Client: The target is Streptococcus pantothenate kinase: MSRTLTDARVELVTTDGFLYPNQTLIEQGILNRKGFPESYDMESLLNFLDRIKNGQDVDIPVYSHEVYDIVPEEKQSVKAADFVIVEGINVFQNPQNERLYITDFFDFSIYVDAAVDDIESWYLDRFLKMLSLAQNDPDSYYYRFTQMPIGEVESFAHQVWTSINLTNLQNYIEPTRNRAEVILHKTKNHEIDEIYLKNNFPLSKHKFSDIMV

The starting minibinder is: DDDDDDDDDALAEALKELRRLNVPIAVSNFERIYDFDDEEERRRFRREIALLVARLYATNEDFRRRLAR

The two are predicted to dock like this:
Amino acid sequence: MSRTLTDARVELVTTDGFLYPNQTLIEQGILNRKGFPESYDMESLLNFLDRIKNGQDVDIPVYSHEVYDIVPEEKQSVKAADFVIVEGINVFQNPQNERLYITDFFDFSIYVDAAVDDIESWYLDRFLKMLSLAQNDPDSYYYRFTQMPIGEVESFAHQVWTSINLTNLQNYIEPTRNRAEVILHKTKNHEIDEIYLKNNFPLSKHKFSDIMV
Amino acid sequence: DDDDDDDDDALAEALKELRRLNVPIAVSNFERIYDFDDEEERRRFRREIALLVARLYATNEDFRRRLAR
């Protein structure tokens, strides 16, 4: 096995760090819109991309899903690397009234696709895991749900899925799918089984294993 | 075993060329909001994406031409 690929430096940057902090979202009246396009500091994201494209080392904010907020004393130091992967739900979205498009900063683009029912299942599993962790933490955002019957909690989680996450997917994320040069299909087991390559119309479908050794 | 050696050589050469280009890669990944952030899952994701890009560069003329632009 070649050590060349195992020695390649790959930086992974998530756009979650560019969410506005909860305090800012509260002041703007959009905390319940976290994850929607307006909840991201797009100017800071574009500045980061410009600096990375110019070979600069950059410190970026860190978001914690456990804390459910930006962690202001933590930074991710993004160093020069062989590949810089920028991952997020918003990497194909263009800010309104901007002359620069976020896609101008990327040389290659990938959309990770999955069945909506699988995504919903993963959402519920994560919600229930956070609930389980919160049973010993009265200060947790999820603690209030530990005091409810499980059926009511699952019903609430499903309502949040429908009104927020599915809405965001359908209105802002899924419409960007065709902007990607490559579409990867992810199975319920979090494995990539199929790849779609943008050559000519229609898209060319392949098994992922046929592309990878 | 010879096929594996040829594949490794092509991948190594593609990786060397990609390193000179400093390839920024955009990945739209909605399902991540619902997964736990596991460090080993993150490492696997990084390697799979880098390997995918290197393989496409090595074997697909259309993608190679786009990255050279």

Consultant: All structures and binding outcomes here come from computer prediction, with nothing measured in an assay.

Client: How would you characterise predicted binding after the binder edit F30->L?

Consultant: Impaired. The binder's F30 sits in a loop, nestled among target I89, I119, W161, N165, L169 and I173. Leucine reaches only I119, L169 and I173, so it probably underfills this largely hydrophobic pocket. F30 stays.

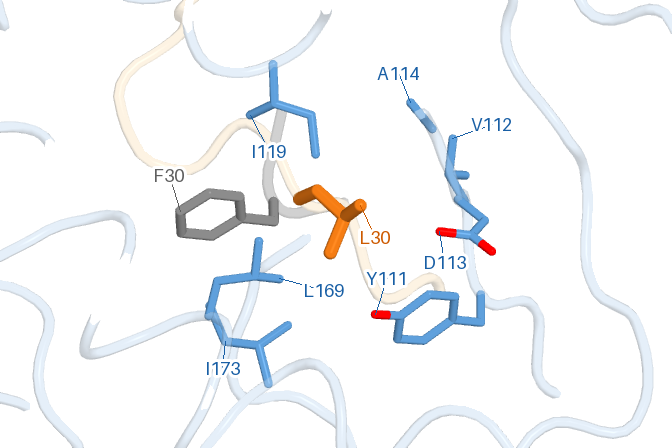
F30->L near target I119, L169 and I173, with the old side chain gray, the new one orange and target residues blue. In every panel, a dashed line is a polar contact in that particular model; the description keeps to bonds found in a majority of the models.

Client: Do A12->H, D35->F and E41->L together reduce predicted affinity?

Consultant: Yes, they reduce it. Binder position 12, in helix 1, has no stable contact either way. In the loop, F35 lies against target W122, Y123 and R126, where aspartate only grazed R126, and L41 in helix 2 newly meets target H190. However, binder F45 and R46 lose target L12. The added hydrophobic contacts bring no net benefit, and all three edits are dropped.

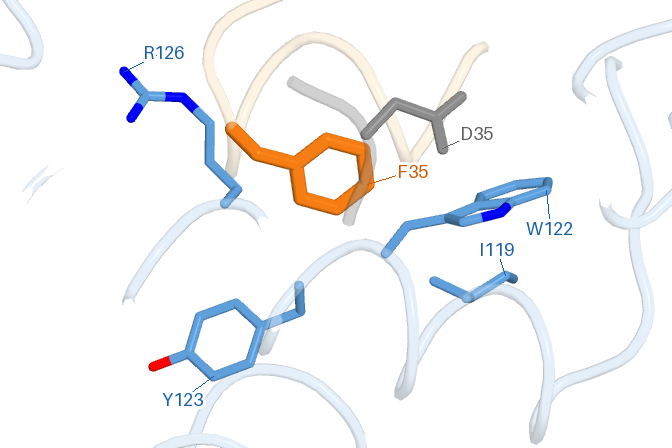
D35->F near target W122, Y123 and R126, with the old binder overlaid on the new pose.

Client: Which way does predicted affinity move with V27->T?

Consultant: Downward. The binder's V27 belongs to a strand that pairs with target strands. Threonine preserves the backbone hydrogen bonds to target V86 and G88 and the contacts with E87 and I110, but loses I85. It has much the same shape as valine, so the likely cost is a hydroxyl in a nonpolar spot. V27 stays.

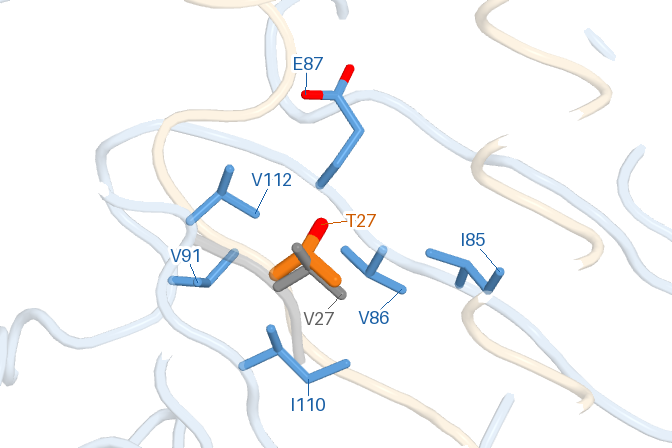
V27->T beside target I85, V86, E87 and I110.

Client: Up, down or flat: predicted binding after N29->D and I33->S?

Consultant: Up. Both are in the binder's loop. D29 keeps target V112 but gives up asparagine's hydrogen bonds to E87 and G88. S33 leaves target I89 and just brushes K186 and H190. Elsewhere, binder E31 gains target Y123 and R32 bonds to R126 through the backbone. The loop may settle more comfortably, though neither edit can be credited alone. This becomes the baseline.

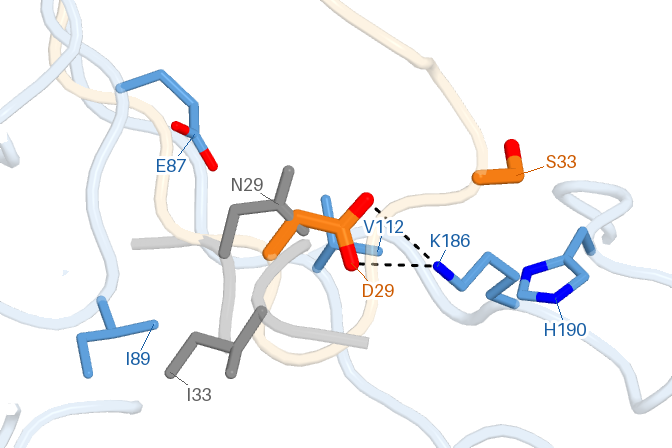
N29->D and I33->S among target E87, I89, V112, K186 and H190.

Client: Is the variant with K16->Y, A26->M and L51->I a poorer binder than the baseline?

Consultant: Yes, it is predicted to be poorer. Binder position 16 stays clear of the target, and I51 in helix 2 adds target L5 to M212. In the strand, M26 retains alanine's contacts with target V91, F106 and S109 and adds L49 and V86. Yet binder V23 loses its backbone bonds to target D82 and V84. The longer methionine may disturb the pairing, but the edits are not separated. None is kept.

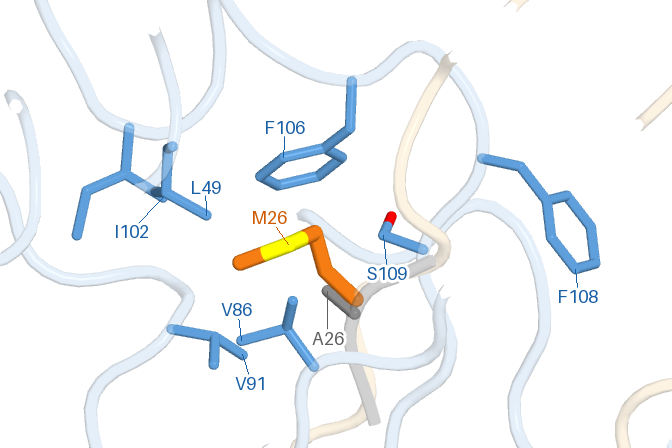
A26->M among target L49, V86, V91, F106 and S109.

Client: Will L52->S let the binder engage the target more strongly?

Consultant: No, far less strongly in the prediction, which yields no reliable bound arrangement. The binder's L52, in helix 2, rests on target L184, I195 and M212. A small polar serine presumably leaves that greasy patch uncovered, though its actual contacts are uncertain. L52 stays.

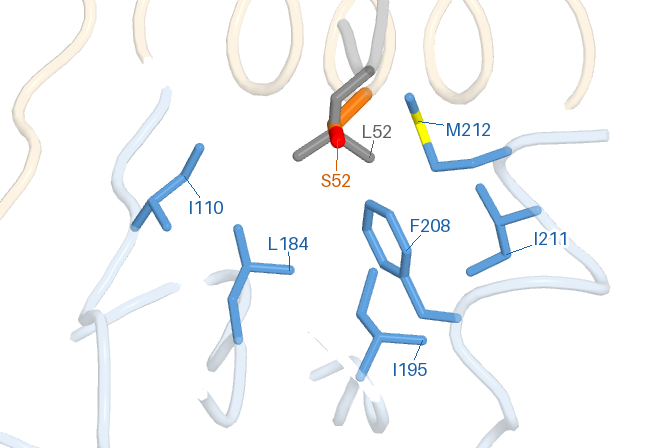
L52->S near target L184, I195 and M212.

Client: What is the predicted outcome of L15->I, F30->W and L56->K?

Consultant: Impaired binding. In binder helix 1, I15 trades target F83 for T4 and L5. W30 keeps most of the phenylalanine's pocket but misses target L169. In helix 2, K56 holds target F108 and forms a salt bridge with E181, but loses L197. Poorer hydrophobic fit could outweigh the new charge pair, although no single edit can be blamed. The baseline stands.

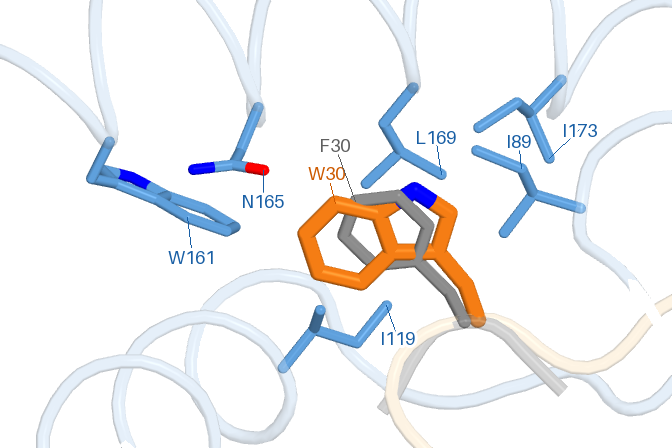
F30->W among target I89, I119, W161, N165, L169 and I173.

Client: Do V23->L and R66->F lower the expected affinity?

Consultant: Yes, they lower it. At the start of the binder's strand, L23 still meets target D107 but lacks valine's contact with F83 and backbone bonds to D82 and V84. In helix 3, F66 remains against target E181 but cannot reproduce arginine's salt bridge there or its hydrogen bond to the D107 backbone. Either loss could matter, and the pair is dropped.

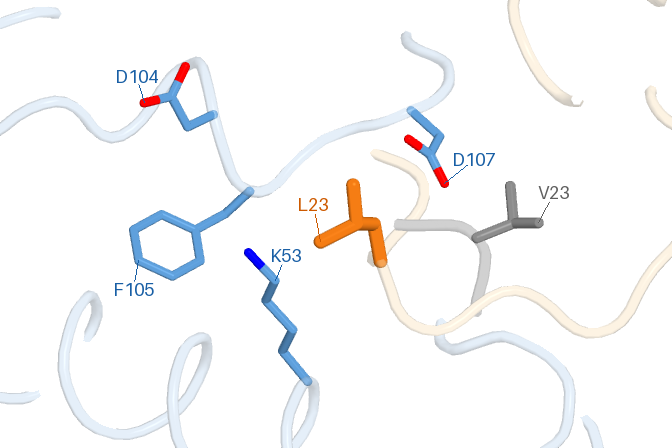
V23->L near target F105 and D107, with the old binder overlaid on the new pose.

Client: In which direction does V27->S take predicted affinity?

Consultant: Sharply downward, and the complex can no longer be modelled with confidence. Serine lacks the branched carbon surface that the binder's valine sets against target E87 and I110, and it favors strands less. Together with threonine, this suggests that the position needs nonpolar bulk. V27 stays.

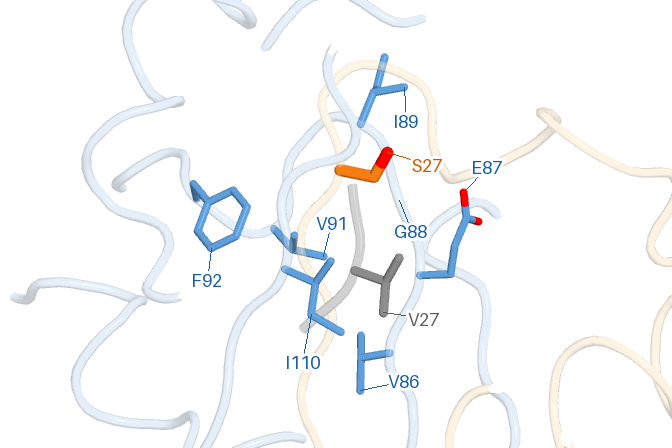
V27->S near target V86, E87, G88 and I110, with the variant overlaid on the earlier design's pose.

Client: Is predicted binding up, down or flat after L15->S and E31->A?

Consultant: Flat. Binder S15 exchanges contact with target F83 for a hydrogen bond to D82. A31 loses glutamate's salt bridge to target R126 and contact with Y123, but keeps I119, gains W122 and bonds to R126 through the backbone. The exchanges may balance out. The baseline is unchanged.

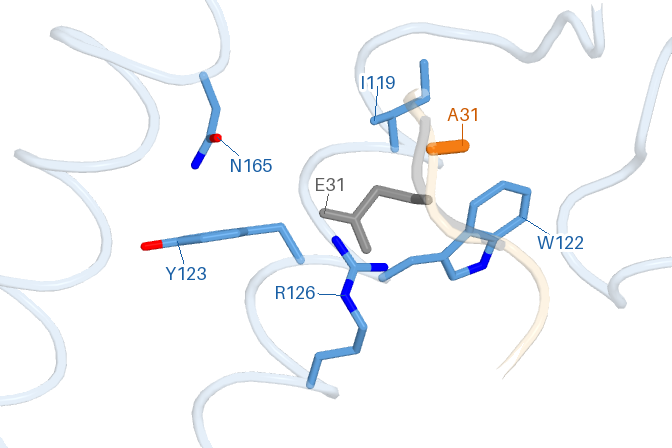
E31->A near target I119, W122, Y123 and R126.

Client: Is the L18->Y variant predicted to bind more poorly than the baseline?

Consultant: No, about equally. The binder's L18, in helix 1, leans on target F83, whereas tyrosine only skims D107. That leucine contact seems dispensable, but with no gain, L18 stays.

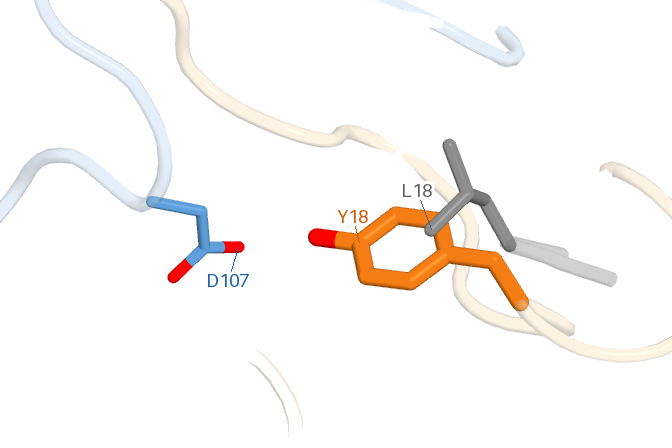
L18->Y near target D107, with the old binder overlaid on the new pose.

Client: Will E31->K and L56->F make the binder hold on more strongly?

Consultant: No, about as strongly by prediction. Binder K31 gives up target I119, Y123 and the R126 salt bridge, coming only faintly into contact with I89 and N165. F56 keeps target F108 but loses L197. Tolerance of a reversed charge suggests that this salt bridge is not essential. Neither edit is carried forward.

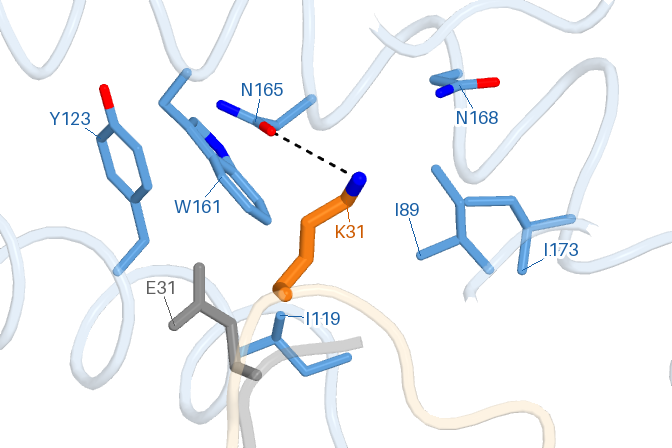
E31->K near target I89, I119, Y123 and N165.

Client: How would you describe predicted binding with R19->K?

Consultant: Improved. The binder's R19, in helix 1, lies against target D82, while lysine has no persistent partner in this model. Binder R46 gains target E11, and R32 loses its backbone bond to R126. These contacts do not explain the gain. K19 joins the baseline.

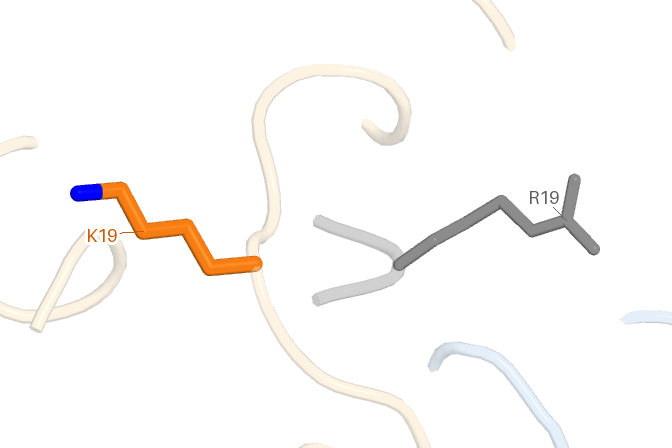
R19->K, with the old binder overlaid on the new pose and no target residue close enough to draw.

Client: Do L15->F and E31->D reduce predicted affinity?

Consultant: Yes, greatly. Binder F15 keeps target F83 and swaps D82 for L5. The shorter D31 keeps target W122 and the R126 salt bridge and adds one with K186, but loses I119 and Y123. Alanine and lysine at 31 also lose Y123 without a net penalty, so the contacts leave the size of the drop unexplained. The bulky ring or the shortened acid could be responsible, and both are dropped.

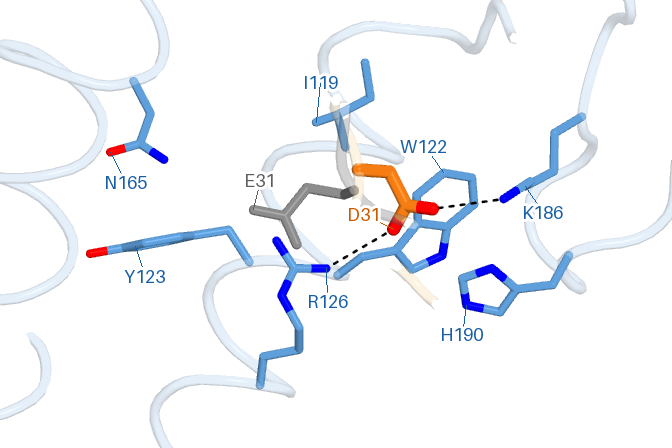
E31->D near target I119, W122, Y123, R126 and K186.

Client: Where does predicted affinity go with V23->L, P24->K and F36->S?

Consultant: Upward. This time binder L23 preserves the backbone bonds to target D82 and V84 and the contact with F83. K24 keeps target F106, reaches I52 and adds a backbone bond to F108. Proline has no amide hydrogen to donate, so replacing it plausibly completes the strand pairing. In the loop, S36 sheds phenylalanine's packing against target L12, T14 and E87, while binder Y34 picks up L12 and R32 forms a salt bridge with D16. The credit belongs to the set, which becomes the baseline.

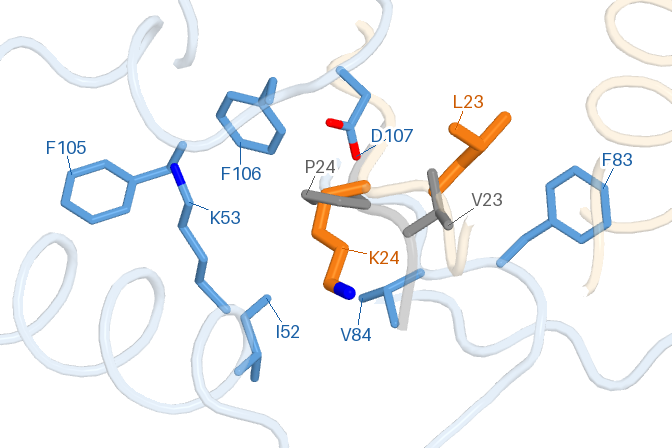
P24->K and V23->L beside target I52, F83, V84, F106 and D107.

Client: Up, down or flat: expected binding after A12->R?

Consultant: Flat. In binder helix 1, arginine settles against target T4, which alanine scarcely reaches, and binder D37 gains a hydrogen bond to the target's E66 backbone. These peripheral additions seem to count for little, so A12 stays.

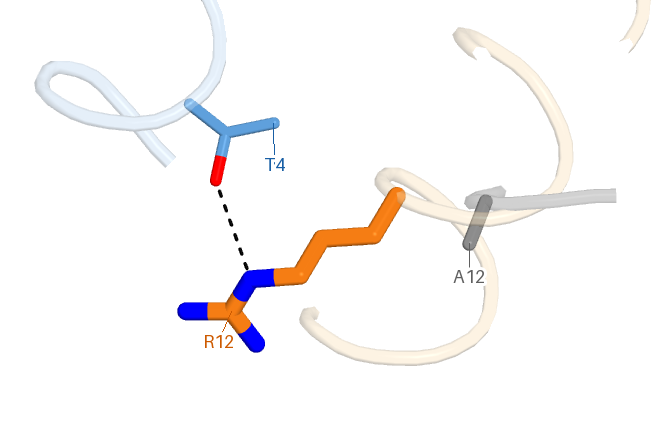
A12->R beside target T4.

Client: Which design comes out best overall?

Consultant: The one carrying R19->K, V23->L, P24->K, N29->D, I33->S and F36->S. It has a confidently modelled interface and far better predicted binding than the start: DDDDDDDDDALAEALKELKRLNLKIAVSDFERSYDSDDEEERRRFRREIALLVARLYATNEDFRRRLAR

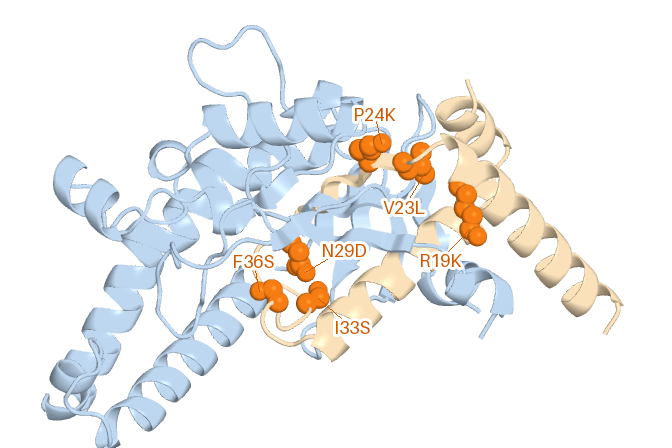
The final complex, with the target pale blue, the binder pale orange and side chains that differ from the start as orange spheres.

Client: What does this target want from a binder?

Consultant: The predictions favor a strand at binder positions 23 to 28, hydrogen bonded through its backbone to target D82 to G88 on one side and D107 to V112 on the other. The best design has a backbone donor at 24 and a small alanine at 26. Position 27 favors nonpolar, branched valine near target I110. Position 30 favors phenylalanine in the pocket around target I119, L169 and I173, and position 52 favors hydrophobic leucine against target L184.

Around these anchors, the favored design has polar loop residues at 29, 33 and 36 and lysine at 19, while positions 12 and 18 appear more forgiving. The predictions argue against hydroxyl side chains at 27 or 52, a smaller side chain at 30, and F15 combined with D31. Extra hydrophobic contacts or salt bridges are no assurance of better predicted binding, especially when existing strand pairing or packing is lost along the way.